# Reshaping a nanobody against a MobA-like NTP transferase domain

The target was a bacterial MobA-like NTP transferase domain-containing protein, possibly represented here by a single domain. The nanobody's site covered a helix, the loop following it and a neighbouring strand.

Target sequence: MSVTDIDRIRQRSVAAVILAAGAGSRYAGDTHKLFAEVDGRPVISHVVDAARASEVDEVIVVSGAVDLDPFVPDDVTLIHNEQWADGQATSLRAAVGYAESRRHDALVVGLGDSPGVTTEIWNKVAEVDADLASARYDGELRPPVRLSASMWASLPVSGDDGARALMRQRPDLVRPVPVDGDPHDIDTLEDLRRWS

Starting nanobody: QVKLQESGGGLVQPGGSLRLSCASSVPISSFNVMGWYRQAPGKQRELVAGINNYGITFYADSVKGRFTISRDDAKNTVFLQMNSLTTEDTAVYYCNAVSRLGDDRSEYWGQGTQVTVSS

Computed backbone of the complex, before any changes:
């Protein structure tokens, strides 16, 4: 058996990453925005359930400011980013560190506050054979974003623009993935009312 | 060529502390990430803690606040300080390191050190 044949037998491994470490400071509700309810369920539960139902090899939730353990099923990996206050880039870098040790070949990165991202959207972005790909909602690029392992060294070390910063730096590499869905995040009480 | 050697395991009572060390035969600055995984009998190997080459640390949720990962580049060593140990922490603990240069990835594991938490 040749080395080429061995490589063809090994399946590519893709993980879904849900970045959920932020404080949610713009949200003025009684609890953290991720615990706000849409259709009787916390926002974070909608996001986790959609990713969990997808065909990815692992679902990883990155926590920081608040405890997410009550909302994360046992078959979903929950990791804590100690440097969450330094910006989203540190959460993505923590996920990359874990993914390297788990031998994932790509990450599909989404946000914990986007309850409209469906399982189909996760699957479509995860399937694309590209080093850098982003869901495209009626002309607009928004998460989830796929990052092959060859791109991980190019991610920013700090700041709030994780995968988005890379897309701005290398727009020549971005493969758009047309999807149907509502990409809106929940950042404010007004946002939550639109989802109700 | 690259060798990772764990030490510091042993038997400890609940509530106790242990410090694990992972010594590398090469500079640890050459790795993109180092960390600790553990495997209890009948369970899958799971993350405990990791530290990347930028000093960003991450933890399994079950150990956050109790365990601290750190690195000493001058000693080519990564440490895991384990406090407030419980019987659920009983496992073989493995050191892991990954280096990546473009598409070329290399991964290294130690042989493991047993940690047993028992009254």

All structures and binding effects here were computed, so read them as predictions, not measurements. Numbering is sequential along each chain and follows no antibody scheme.

At the start, the binder's Thr57, Tyr59 and Asp61 paired their backbones with target Glu82, His80 and Leu78, while its Ile56 and Phe58 lay against the helix. From CDR3, Arg100 and Arg105 both formed salt bridges with target Glu100.

## N32F + F58Y + E107D

Following N32F + F58Y + E107D, the complex was predicted to be far less stable. Binder Phe58 had rested on target Ala94, Gly97 and Tyr98, whereas Asn32 in CDR1 had no consistent partner and Glu107 in CDR3 only grazed target Ser101 and Arg103. The variant could not be placed reliably, leaving its contacts unknown.

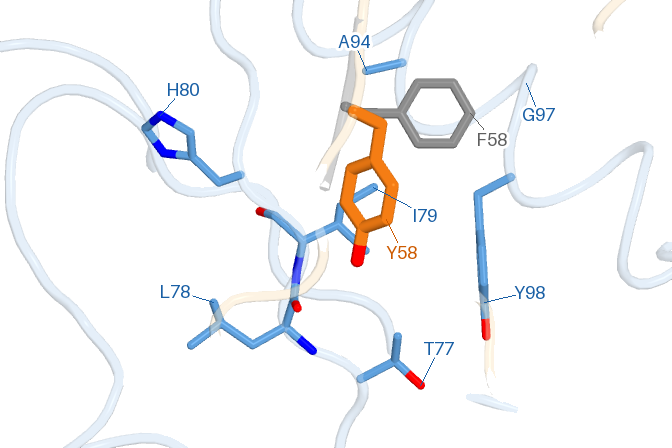
F58Y overlaid on the earlier pose, with the old side chain gray, the new one orange and target residues, including Ala94, Gly97 and Tyr98, blue. Here and below, any dashes link polar atoms that lie close in one sampled model; some don't hold up in repeat predictions, and the text doesn't count them.

## G102S + E107D

The binder was altered by G102S + E107D, and its predicted grip loosened greatly. Both CDR3 positions had been peripheral, with Gly102 just brushing target Ser150. No dependable pose emerged. Glycine may permit a loop shape that serine disfavors, but the changes were not separated.

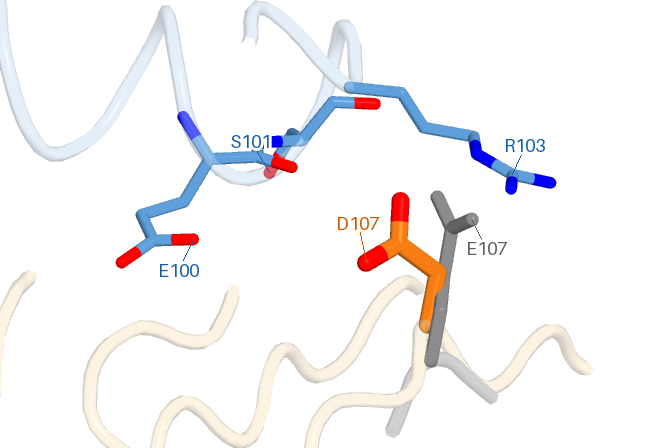
E107D overlaid on the earlier pose, near target Glu100, Ser101 and Arg103.

## N32F + F58Y

With N32F + F58Y present, the modelled hold was far weaker. One change put a large ring at a polar CDR1 position, and the other added a hydroxyl to the ring facing the target helix. Placement was again uncertain, so this pair was damaging even with binder Glu107 intact.

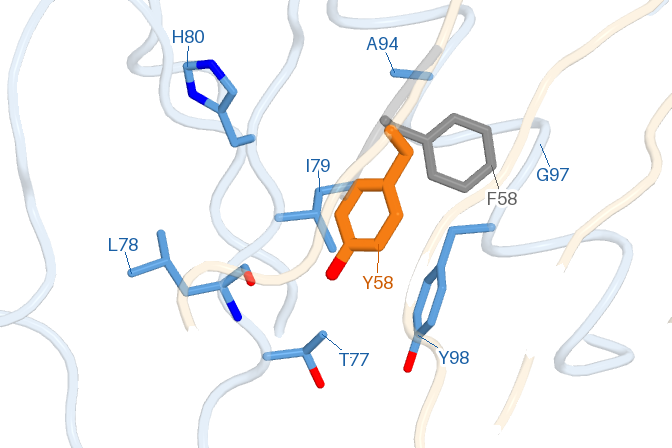
F58Y laid onto the earlier pose beside target Ala94, Gly97 and Tyr98.

## I56M + R100Y

For this binder, I56M + R100Y was predicted to hinder binding severely. Its Ile56 had fitted against target Thr90, Arg93 and Ala94, and its Arg100 had paired with target Glu100. Methionine is more flexible than isoleucine and tyrosine cannot supply a salt bridge, so either might explain why the variant found no convincing position.

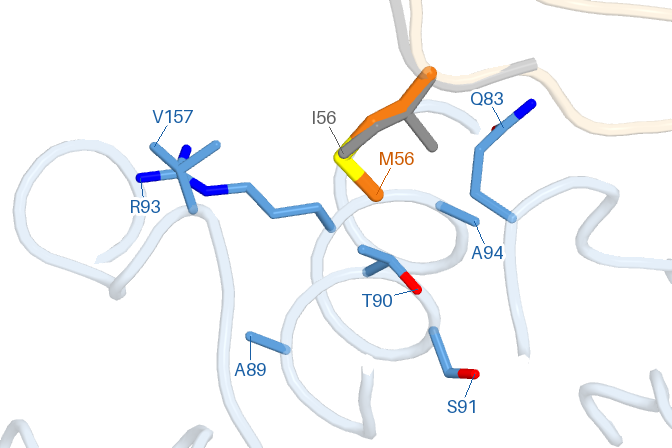
I56M overlaid on the earlier pose among target Thr90, Arg93 and Ala94.

## N32F + F58Y + G102S

After N32F + F58Y + G102S, the computed complex was much less stable, with no trustworthy geometry. Adding serine at the CDR3 position near target Ser150 did not rescue the two aromatic changes.

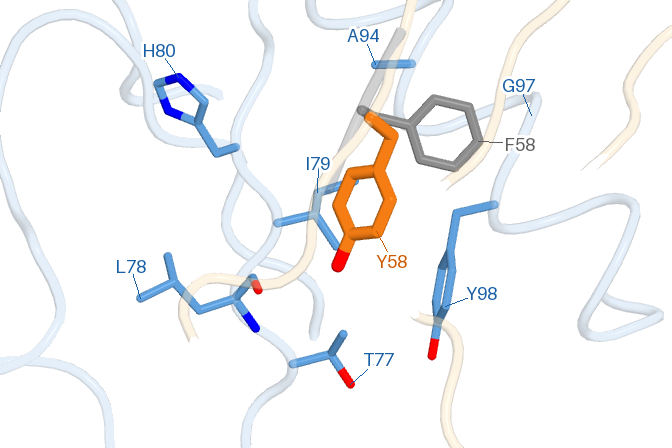
F58Y on the earlier pose, with target His80, Ala94, Gly97 and Tyr98.

## R100K + D103E

R100K + D103E sharply loosened the predicted grip, although both charges were conserved. Binder Arg100 had lain against target Glu100 as well as pairing with its charge, while binder Asp103 had scarcely reached target Ser150. Lysine may be a poor substitute for arginine's flat guanidinium group, though no reliable pose was available to check this.

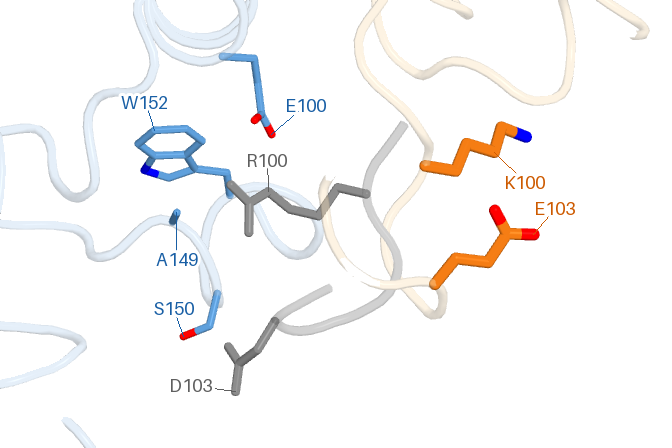
R100K + D103E overlaid on the earlier pose, near target Glu100, Ala149, Ser150 and Trp152.

## V33T + E107D

With V33T + E107D in place, the predicted hold tightened greatly. Binder Thr33 kept valine's contact with target Gly97. The shorter Asp107 formed a salt bridge with target Arg103, which glutamate had only skimmed, and framework Tyr37 gained a hydrogen bond to target Ser101.

These polar links plausibly secured the end of the helix, but neither change was tested alone. Both were carried forward as the current lead.

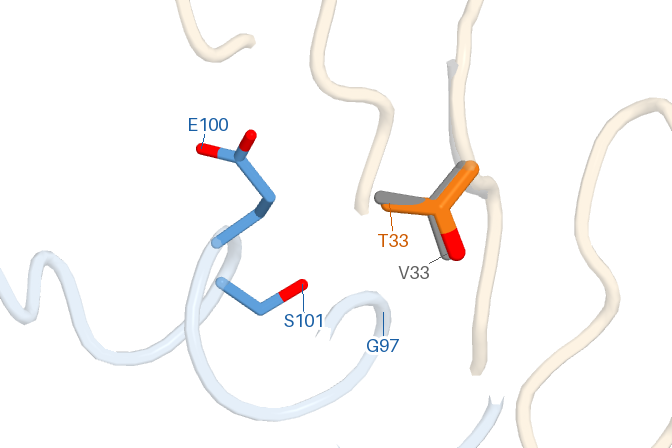
V33T beside target Gly97, Glu100 and Ser101.

## F58Y + G102S

In the current lead, F58Y + G102S was predicted to hinder binding strongly. The ring at binder position 58 had covered the target helix, but the variant's contacts could not be established. Every variant containing Ser102 had now fared badly, which cast suspicion on it without isolating it.

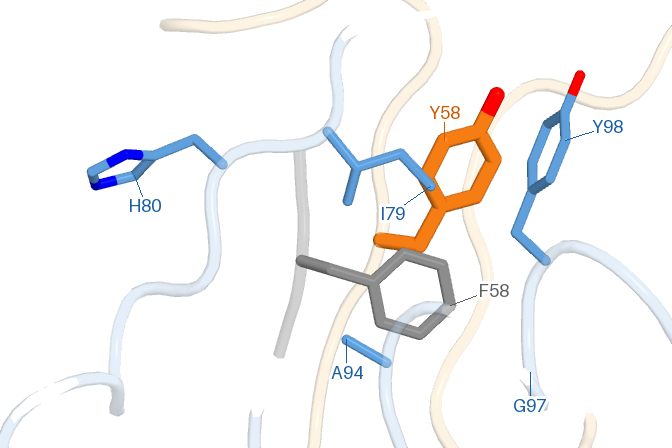
F58Y with target Ile79, His80, Ala94, Gly97 and Tyr98.

## N32F + L101S

Following N32F + L101S, the modelled complex was far less stable. Binder Phe32 reached target Val96 and Glu100, unlike the asparagine, while binder position 101 had no lasting contact before or after. Binder Arg105 moved its hydrogen bond from the backbone of target Glu100 to that of His104 and gained a salt bridge with target Asp105. These contacts do not explain the loss.

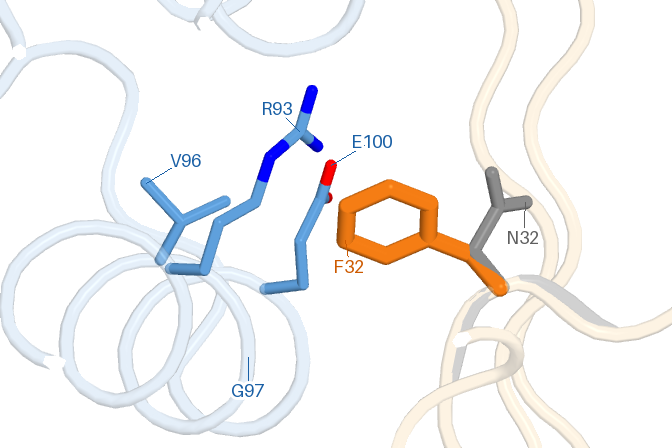
N32F near target Arg93, Val96, Gly97 and Glu100.

## N32F + F58Y + G102S, revisited

The current lead was altered by N32F + F58Y + G102S, and its expected grip became far looser. As in the starting background, no clear binding mode emerged. Thr33 and Asp107 in the binder were evidently not enough to offset this combination.

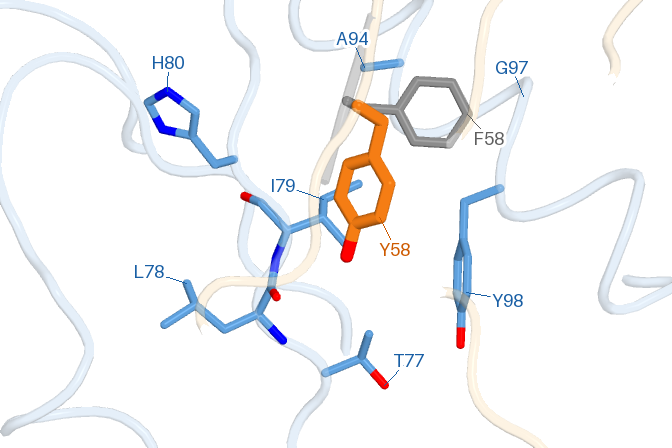
F58Y superposed on the earlier pose near target Ala94, Gly97 and Tyr98.

## N96Y + R100W + R105E

With N96Y + R100W + R105E present, the computed hold weakened greatly. Binder Tyr96 leaned on target Ser101, where asparagine had made a hydrogen bond. Both salt bridges to target Glu100 disappeared: Trp100 only brushed that residue and target Trp152, and Glu105 hardly met target Arg103.

Binder Asn32 and Thr33 picked up hydrogen bonds to Glu100, but Leu47 left target Ile79 and Thr57 lost its backbone pairing with target Glu82. Neutral donors apparently could not make up for these losses.

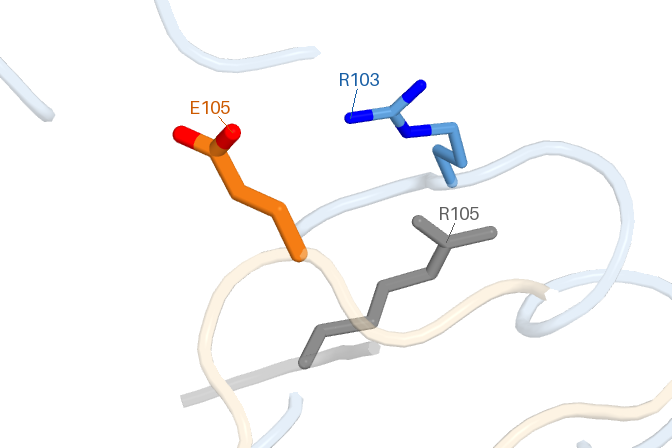
R105E beside target Arg103, with the old binder laid onto the new pose.

## Y54I + V98L

Y54I + V98L was predicted to impair binding severely. Binder Tyr54 had spanned target Arg93 and Val157, and binder Val98 had sat against target Glu100. Losing the broad ring or crowding the glutamate could each have mattered, but the model was too uncertain to tell.

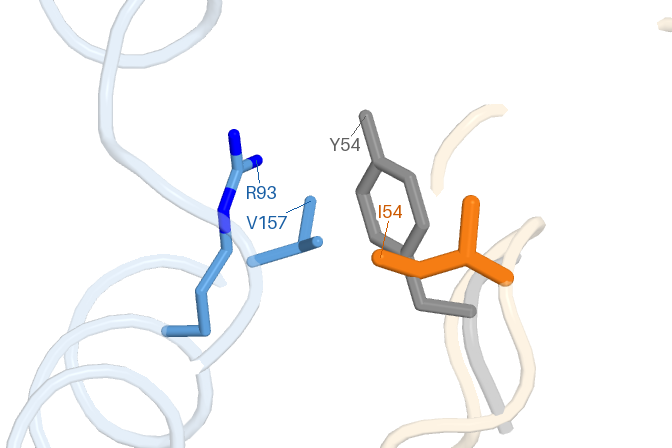
Y54I with target Arg93 and Val157.

## I56F + Y59N

After I56F + Y59N, the predicted complex was much less stable and poorly defined. In the current lead, Ile56 touched target Thr90 and Arg93, while Tyr59 lay against target Glu82 and hydrogen-bonded to it. Phenylalanine may have been too bulky. Asparagine could in principle keep the backbone bond to target His80, but offers no ring to cover Glu82.

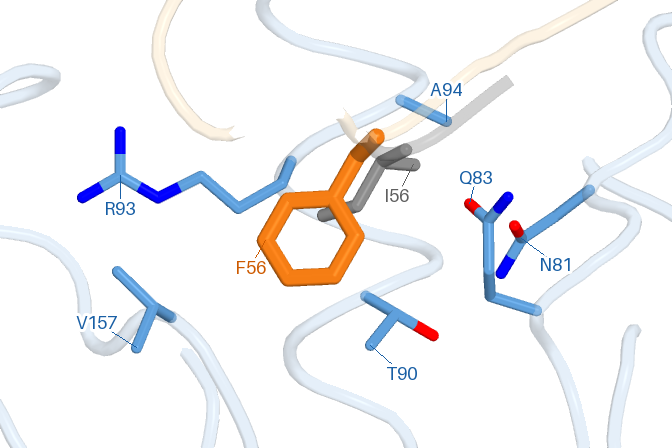
I56F among target Gln83, Thr90, Arg93 and Ala94.

## N52D + T57I + F58Y

CDR2 was altered by N52D + T57I + F58Y, and the predicted grip tightened. Asp52, like the asparagine, only grazed target Arg93. Ile57 gave up threonine's side-chain hydrogen bonds to target Glu82 and Gln83, but kept its backbone bonds and now rested against Glu82. Tyr58 preserved the ring's helix contacts and added hydrogen bonds to the backbone of target Gly97 and Tyr98.

Elsewhere, binder Arg100 reached target Ala149. Binder Arg105 traded its bond to the backbone of target Glu100 for one to His104 and paired with target Asp105, a shift also seen with N32F + L101S and so unlikely to explain the gain alone.

All three changes entered the current lead, with their separate contributions unresolved. The earlier losses involving F58Y probably depended on its companions or background.

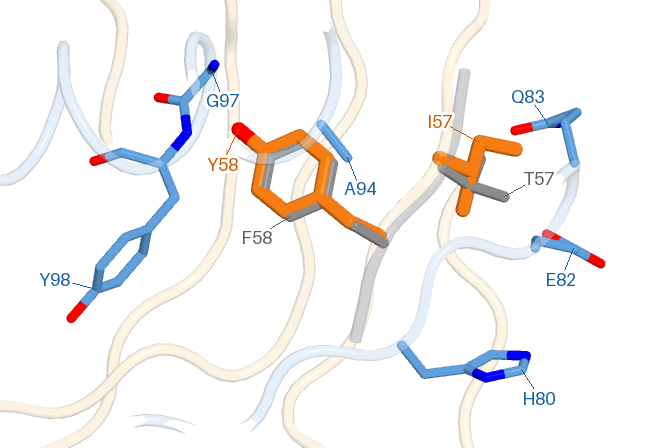
T57I + F58Y with target His80, Glu82, Gln83, Ala94, Gly97 and Tyr98.

## N53K + Y58S + R105K

Once N53K + Y58S + R105K was present, the modelled hold was far weaker, with no settled pose. Binder Asn53 had lacked a regular partner, but serine removed the ring covering the target helix. Lysine probably could not reproduce binder Arg105's network, which linked target Glu100, Asp105 and the backbone of Arg103 and His104.

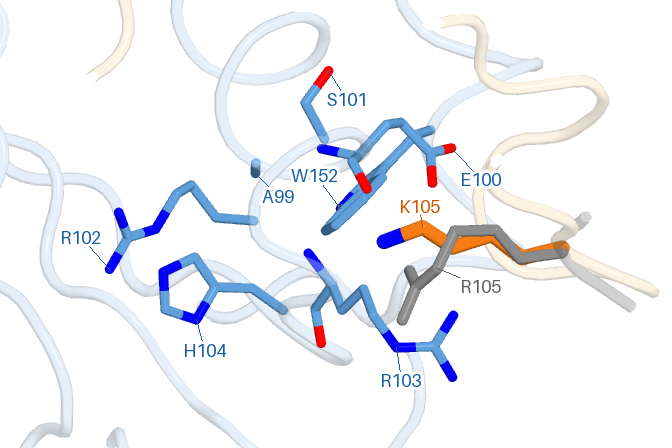
R105K overlaid on the earlier pose near target Glu100, Arg103 and His104.

## I57L + D107S

For this binder, I57L + D107S was predicted to hinder binding greatly, and no credible pose remained. Serine removed the charge that had paired with target Arg103. Leucine lacks the β-branching of threonine and isoleucine, which may help keep the binder's strand extended beside target Glu82.

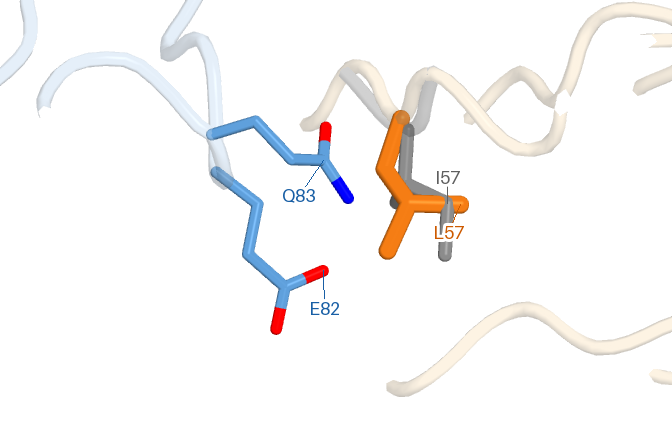
I57L overlaid on the earlier pose beside target Glu82 and Gln83.

## V33T + N52D + T57I + F58Y + E107D

The best design overall carried these five changes and was predicted to bind far better than the starting nanobody.

Final sequence: QVKLQESGGGLVQPGGSLRLSCASSVPISSFNTMGWYRQAPGKQRELVAGIDNYGIIYYADSVKGRFTISRDDAKNTVFLQMNSLTTEDTAVYYCNAVSRLGDDRSDYWGQGTQVTVSS

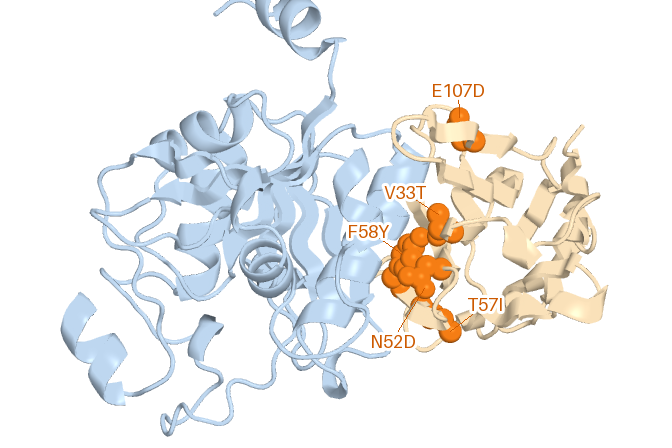
The final complex, with the target pale blue, the binder pale orange and the side chains that differ from the start as orange spheres.

## What this target wants from a binder

The predictions favor backbone pairing from binder positions 57, 59 and 61 to target Glu82, His80 and Leu78, with a β-branched side chain at 57. Around this strand, they favor Tyr54, Ile56, Tyr59 and an aromatic ring at 58, where tyrosine can also hydrogen-bond to the helix. Further along the helix, a small Thr33 suits target Gly97, and binder Tyr37 and Asn96 provide polar partners for target Ser101.

In CDR3, they favor a compact Val98, arginines at 100 and 105 facing target Glu100, and aspartate at 107 facing target Arg103. They disfavor replacing those arginines, even with lysine, removing the CDR2 rings, or introducing Phe32 or Ser102. Because every variant combined changes, each of these preferences remains an inference.